The site on this CopG family transcriptional regulator from Corynebacterium poses a chemical problem: its mostly helical surface mixes hydrophobic side chains with many acidic ones. A nanobody must cover the former while accommodating carboxylates that are costly to strip of water.

Target sequence: MSYQDLVAITPATVDLSVASESMAYGDEEGAVIDLLIEAQKSGELSSGMIEAALRCELDRPYIELVEELAREIPS

Starting nanobody: QVQLQESGGGLVQPGGSLRLSCAASGDFSGVRMVGWYRQAPGHQRELVAVKLRLPNEFYTESVKGRFTISRDNARKMVYLQMNSLKPEDTAVYYCNAYTKEYTGGITTKEEYWGQGTQVTVSS

Here is the predicted structure of the unmutated complex.
């Protein structure tokens, strides 16, 4: 699972600009988190996006952030 | 190598404010993420705030609107401004940094922790 795979399931209304800058810097893990945060800001963060992010190759601090964001998804 | 040293903890009344500082030494250029964690006696260490390389930040729900993380790369400092403090904020606060670098085809990843600073919110 990659950042591009996550973008493919992300609603078109989510702002990609911050995540794209992280990708250009070579920070794919940061870009994954940026995308989730931007989706949360627009009310579009879904459990599908969380599951896809957890299938990306993330080190522990990023995994922890994904799990924290997952707890904030409205039921 | 990065070393982190927290300061600014103390005793404060409910509703008060504190500013925690984290001084980094060593090579801070590869830092991808900085953050603050806290641990109260008998509890697991919990994430409080994170600052990524760009403007995005994360705050745990219980501190949103009250705490602000910031970073000064020139001075190698990370800060946590804590406002409207509550007794449940009482904990040891730890500064944390994650670095990732590519050098000569080798990826080096390290996570660094400070020794902690006590924050006590008590009437």
């Amino acid at each position: 699972m990659s950042y591009q795979d996550l973008v493919a399931i992300t609603p078109a209304t989510v702002d990609l600009s911050v995540a794209s800058e992280s990708m250009a810097y070579g920070d794919e893990e940061g870009a994954v988190i940026d995308l989730l945060i931007e989706a949360q800001k627009s009310g579009e963060l879904s459990s599908g996006m969380i599951e896809a992010a957890l299938r990306c190759e993330l080190d522990r601090p990023y995994i922890e952030l994904v799990e924290e964001l997952a707890r904030e998804i409205p039921s | 190598q990065v070393q982190l040293q927290e300061s600014g903890g103390g005793l404060v009344q409910p509703g008060g404010s504190l500013r925690l500082s984290c001084a980094a030494s060593g090579d801070f250029s590869g830092v991808r993420m900085v953050g603050w964690y806290r641990q109260a006696p008998g509890h697991q260490r919990e994430l409080v705030a994170v600052k990524l390389r760009l403007p995005n930040e994360f705050y745990t729900e219980s501190v949103k609107g009250r705490f602000t993380i910031s970073r000064d790369n020139a001075r190698k400092m990370v800060y946590l401004q804590m406002n409207s403090l509550k007794p449940e904020d009482t904990a040891v606060y730890y500064c944390n940094a994650y670095t990732k670098e590519y050098t000569g085809g080798i990826t080096t990843k390290e996570e660094y922790w400070g020794q902690g600073t006590q924050v006590t919110v008590s009437s």

All structures and binding outcomes here are computed estimates, and none has been measured. Numbering runs sequentially along each chain, without an antibody scheme. Replacements are always in the binder, and each candidate is built from and compared with the running best, initially the starting nanobody.

## Candidate 1

Q: Binder Asn56 in CDR2 hydrogen-bonds to target Asp34 and Lys41 and rests against Ile37. Binder Lys109 in CDR3 pairs with target Asp59. What does N56K/K109Y do?

A: Predicted affinity is far lower. Lys56 forms a salt bridge with target Asp34 but gives up Lys41 and Ile37, while Tyr109 finds no lasting partner. Either loss could be responsible.

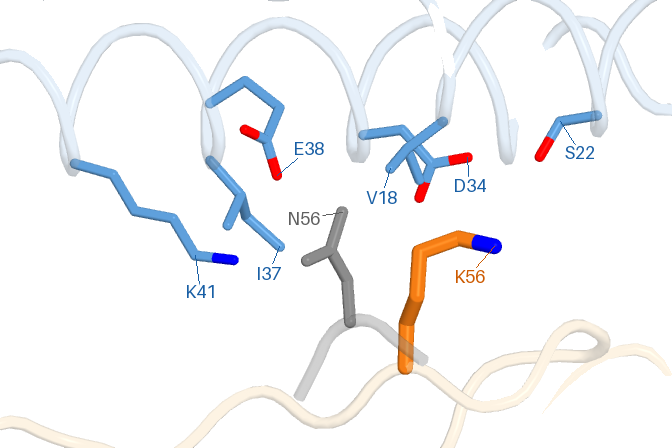
N56K with target Asp34, Ile37 and Lys41, showing the old side chain in gray, the new in orange and the target in blue. These views use one predicted model apiece and draw its polar contacts as dashes; the discussion ignores those that don't recur across predictions.

## Candidate 2

Q: Binder Arg53 in CDR2 lies against target Tyr25, and binder Asn56 links target Asp34 and Lys41. How does R53N/N56R fare?

A: It is predicted to bind much worse. Asn53 only grazes the target. Arg56 pairs with target Asp34 and Glu38, but repulsion from nearby Lys41 may offset those bridges.

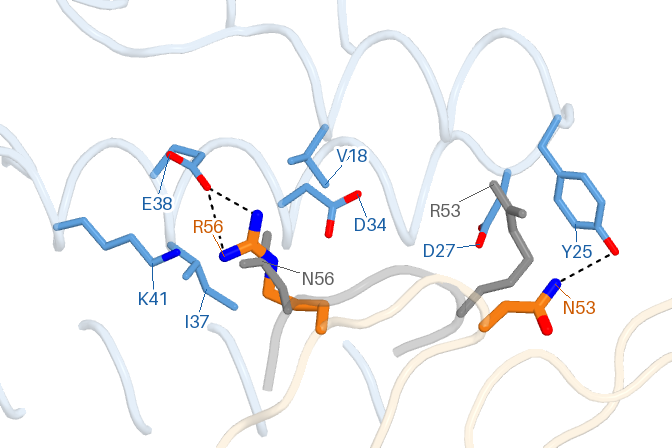
R53N/N56R with target Tyr25, Asp34, Glu38 and Lys41.

## Candidate 3

Q: Binder Arg32 in CDR1 pairs with target Asp27. In CDR3, Tyr98 hydrogen-bonds to target Asp59 and covers Pro61 and Tyr62, while Lys109 also engages Asp59. What follows from R32Q/Y98N/K109R?

A: Predicted affinity decreases sharply. Gln32 loses the salt bridge and Asn98 retains only target Pro61. Arg109 adds a bridge to target Glu29, apparently too little compensation.

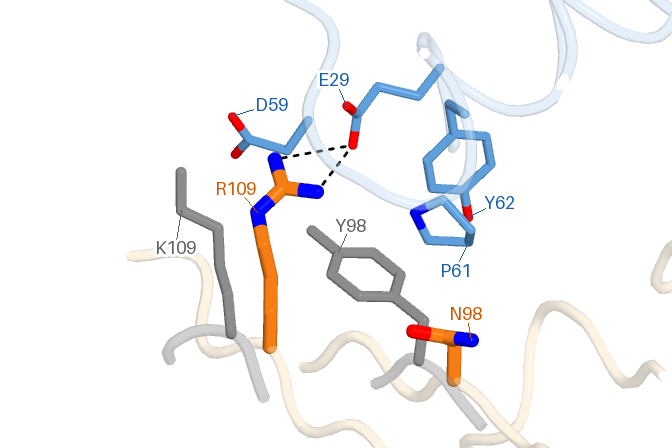
Y98N/K109R with target Glu29, Asp59, Pro61 and Tyr62.

## Candidate 4

Q: Binder Arg53 touches target Tyr25, and binder Tyr98 spans target Asp59, Pro61 and Tyr62. What about R53Y/Y98D?

A: The pair is expected to hurt. Tyr53 disengages, and Asp98 pairs with target Arg60 but abandons Asp59 and Tyr62. A carboxylate probably cannot replace the ring's broad coverage.

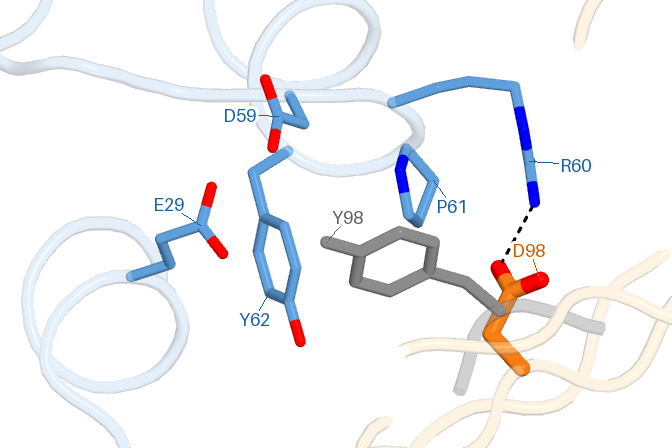
Y98D with target Asp59, Arg60, Pro61 and Tyr62.

## Candidate 5

Q: In CDR3, Thr99 has no regular target contact and Glu111 pairs with target Arg60. What is the effect of T99S/E111Y?

A: Predicted affinity is lower. Ser99 stays out of contact, and Tyr111 trades the salt bridge for packing against target Pro61. The lost charge pair is the likelier cause.

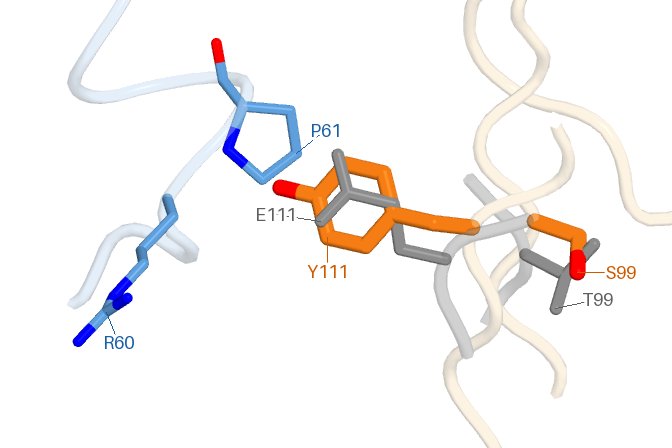
T99S/E111Y with target Arg60 and Pro61.

## Candidate 6

Q: In CDR2, Val50 meets target Leu65 and Arg53 meets target Tyr25. How does V50Y/R53F compare?

A: These replacements are expected to reduce affinity. Both contacts survive and Tyr50 also reaches target Pro61, so the contacts leave the decline unexplained.

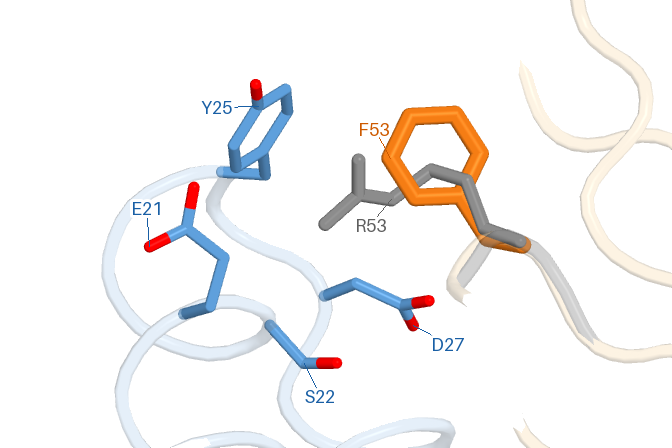
R53F with target Tyr25 and Asp27.

## Candidate 7

Q: Binder Arg53 adjoins target Tyr25, while binder Asn56 bonds to target Asp34 and Lys41. What happens with R53Y/N56Y?

A: A large decrease in affinity is predicted. Tyr53 keeps target Tyr25. Tyr56 spreads from target Val18 to Glu38, hydrogen-bonding to the latter, but loses both original bonds. A small amide, both donor and acceptor, may suit these oppositely charged neighbors better.

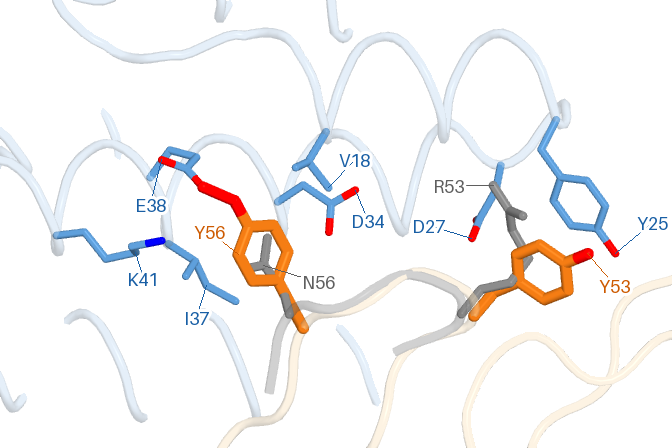
R53Y/N56Y with target Tyr25, Asp34, Glu38 and Lys41.

## Candidate 8

Q: Binder Arg32 and Arg53 contact target Asp27 and Tyr25, respectively. Where does R32M/R53W lead?

A: The candidate is predicted to bind worse. Met32 touches target Asp27 without a salt bridge, and Trp53 merely brushes Tyr25. Removing positive charge from an acidic neighborhood plausibly contributes.

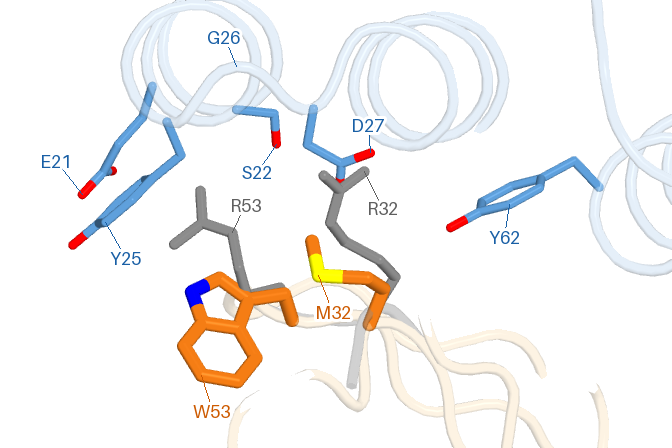
R32M/R53W with target Tyr25 and Asp27.

## Candidate 9

Q: Binder Met33 in CDR1 nestles against target Pro61, Tyr62 and Leu65, and Leu52 in CDR2 against target Ile33. What does M33F/L52N do?

A: It is expected to hurt greatly. Phe33 misses target Leu65, while Asn52 exchanges Ile33 for a hydrogen bond to Asp34. Poorer hydrophobic packing is the likely cost.

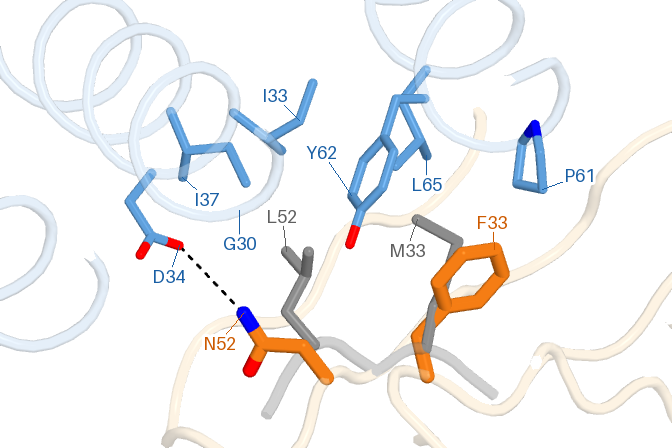
M33F/L52N with target Ile33, Asp34, Tyr62 and Leu65.

## Candidate 10

Q: In CDR2, Leu52 sits against target Ile33 and Tyr59 skims target Glu72. How does L52R/Y59D fare?

A: Predicted affinity decreases. Arg52 keeps target Ile33, pairs with Asp27 and Asp34 and hydrogen-bonds to Tyr62, yet binder Met33 loses target Leu65. Burying arginine may be costly, or binder Asp59, still marginal, may be unwelcome near target Glu72.

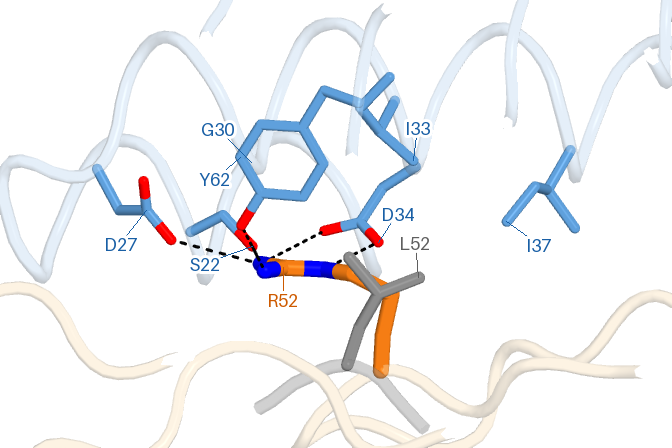
L52R with target Asp27, Ile33, Asp34 and Tyr62.

## Candidate 11

Q: Binder Arg32 pairs with target Asp27, and binder Val50 touches target Leu65. What is expected of R32N/V50Y?

A: Lower affinity is predicted. Asn32 offers target Asp27 a neutral hydrogen bond, probably weaker than the salt bridge. Tyr50 again adds target Pro61, and may share the blame.

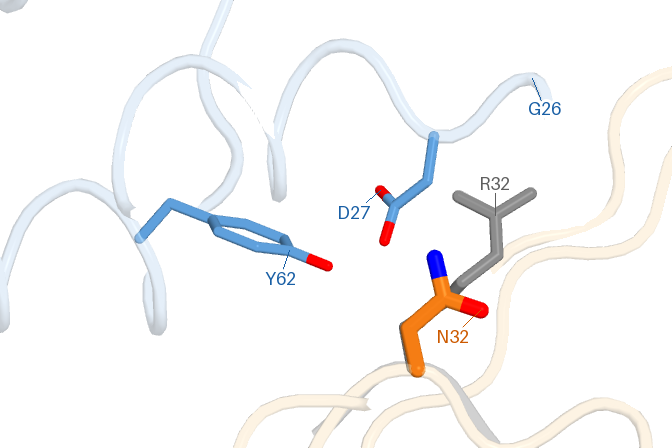
R32N with target Asp27 and Tyr62.

## Candidate 12

Q: In CDR1, Met33 contacts target Pro61, Tyr62 and Leu65, while Val34 has no stable target partner. What does M33L/V34T change?

A: Predicted affinity increases, making this the running best. Leu33 keeps the same partners and Thr34 has none, so contacts do not explain the gain. Leucine's lower flexibility or a subtle loop adjustment might.

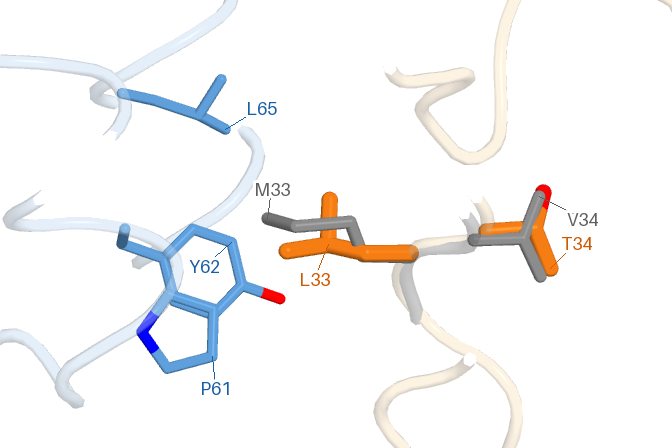
M33L/V34T with target Pro61, Tyr62 and Leu65.

## Candidate 13

Q: Binder Leu52 meets target Ile33, and binder Tyr98 hydrogen-bonds to target Asp59. How does L52P/Y98F compare?

A: It is predicted to bind far worse. Phe98 preserves the ring contacts but lacks the bonding hydroxyl. Pro52 scarcely reaches target Ile33 and may distort CDR2, since binder Pro55 loses target Val18.

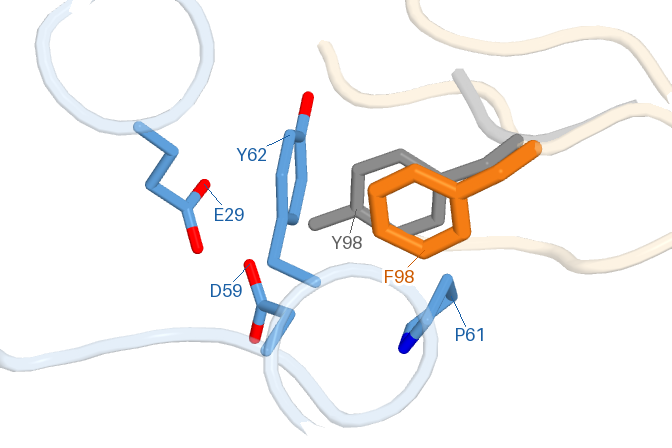
Y98F with target Asp59, Pro61 and Tyr62.

## Candidate 14

Q: Binder Arg53 touches target Tyr25, Glu57 in CDR2 grazes target Ile37, and Lys109 pairs with target Asp59. What follows from R53L/E57I/K109R?

A: Predicted affinity is essentially unchanged, and the running best stays. Leu53 shifts to target Asp27, Ile57 remains peripheral, and Arg109 moves the salt bridge to target Glu29. These positions seem to allow some variation, though effects could cancel.

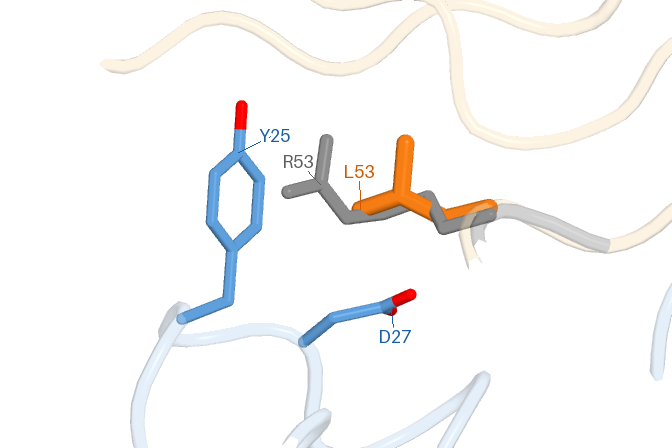
R53L with target Tyr25 and Asp27.

## Candidate 15

Q: Binder Leu52 rests against target Ile33, and binder Asn56 joins target Asp34 and Lys41. What about L52W/N56K?

A: A steep reduction in affinity is expected. Trp52 reaches target Leu65 as binder Leu33 loses it, suggesting crowding. Lys56 engages target Ser22 and Asp34 but again forfeits Lys41 and Ile37.

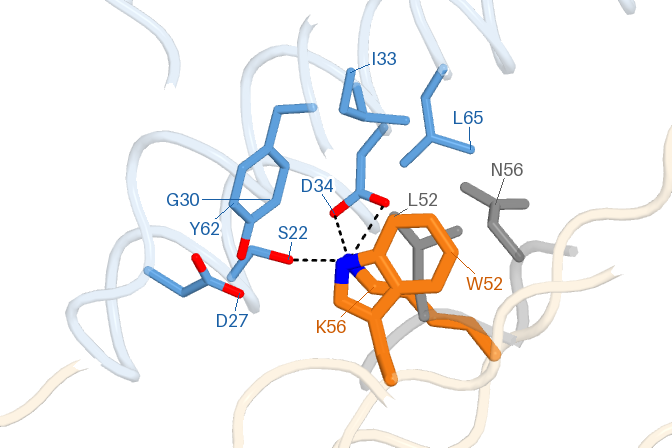
L52W/N56K with target Ser22, Ile33, Asp34 and Leu65.

## Candidate 16

Q: In CDR2, Glu57 lightly touches target Ile37, and Phe58 lies along target Leu65, Glu68 and Leu69. What does E57K/F58W do?

A: The pair is expected to enhance affinity and becomes the running best. Trp58 keeps those contacts and hydrogen-bonds to target Glu72, as an indole can and a phenyl cannot. Lys57 stays peripheral, though its charge may suit the acidic target. Their contributions cannot be separated.

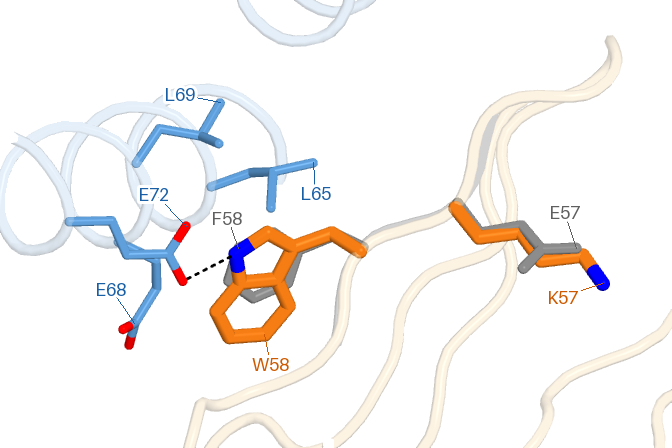
E57K/F58W with target Leu65, Glu68, Leu69 and Glu72.

## Candidate 17

Q: Binder Gly30 in CDR1 stays clear of the target. In CDR2, Arg53 touches target Tyr25, and Leu54 meets target Val18, Glu21 and Ser22. How does G30S/R53L/L54G fare?

A: Predicted affinity is higher, so it becomes the running best. Ser30 and Gly54 make no persistent contact, and Leu53 just brushes target Asp27. Contacts cannot account for this, although glycine might let the loop settle more comfortably.

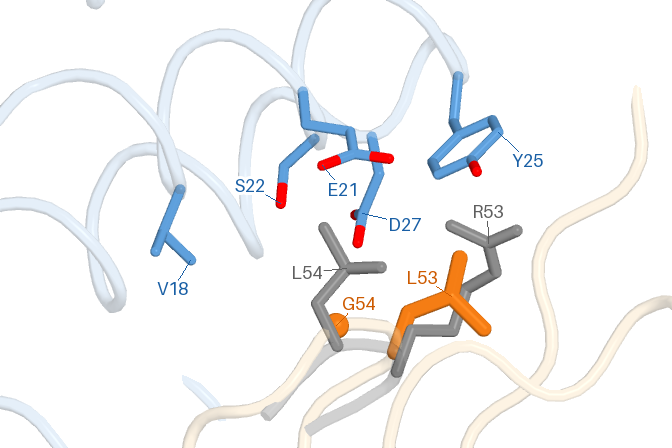
R53L/L54G with target Val18, Glu21, Ser22, Tyr25 and Asp27.

## Candidate 18

Q: Binder Leu52 contacts target Gly30 and Ile33, Trp58 covers target Leu65, Glu68 and Leu69 and bonds to Glu72, and Lys109 now only grazes target Asp59. What happens with L52H/W58Y/K109Y?

A: Predicted affinity decreases greatly. Tyr58 preserves tryptophan's contacts and Tyr109 disengages. His52 trades target Ile33 for a hydrogen bond to Asp34, as asparagine did, making it the leading suspect.

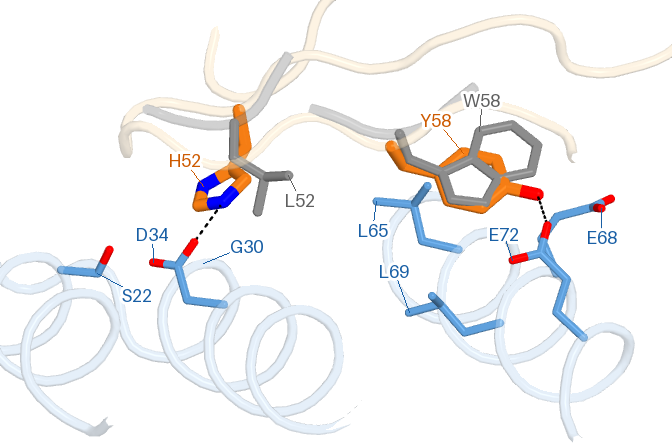
L52H/W58Y with target Gly30, Asp34, Leu65 and Glu72.

## What this target wants

Candidate 17 is the best overall, carrying G30S/M33L/V34T/R53L/L54G/E57K/F58W. Its modelled interface is confident, and it is predicted to bind far better than the start.

Final nanobody: QVQLQESGGGLVQPGGSLRLSCAASGDFSSVRLTGWYRQAPGHQRELVAVKLLGPNKWYTESVKGRFTISRDNARKMVYLQMNSLKPEDTAVYYCNAYTKEYTGGITTKEEYWGQGTQVTVSS

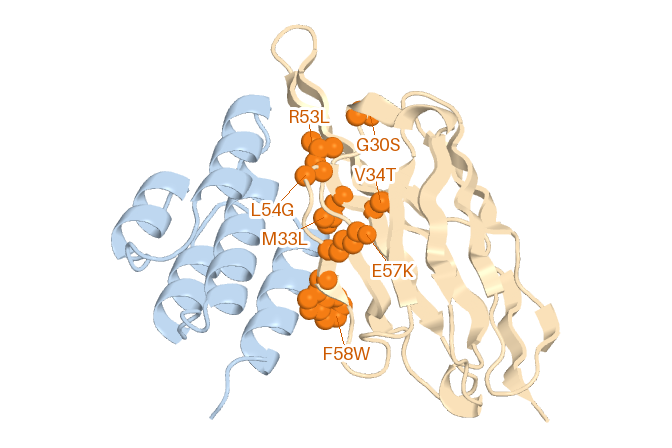
The whole final complex, with the target pale blue, the binder pale orange and side chains that differ from the start as orange spheres.

The predictions favor moderate aliphatic side chains at the hydrophobic contacts: binder Leu33 against target Pro61 and Tyr62, Val50 against target Leu65, and Leu52 against target Gly30 and Ile33. They favor aromatics that also donate hydrogen bonds, with binder Trp58 beside target Leu65, Leu69 and Glu72, and binder Tyr98 beside target Glu29, Asp59, Pro61 and Tyr62.

Among polar contacts, they favor a small neutral amide at binder position 56, facing target Asp34, Glu38 and Lys41, and keeping the salt bridges from binder Arg32 to target Asp27 and binder Glu111 to target Arg60. Framework Tyr37 and Lys64 and CDR3 Lys100 also make polar contacts but were never varied. Binder positions 53, 54 and 57 appear more adaptable.

Since replacements always came in groups, individual lessons remain inferences. The predictions argue against large or basic residues at binder position 56, polar, bulky or proline replacements at 52, tyrosine at 50 or 109, aromatics at 53, and removing Arg32 or Tyr98. Added contacts, even salt bridges, do not by themselves raise predicted affinity.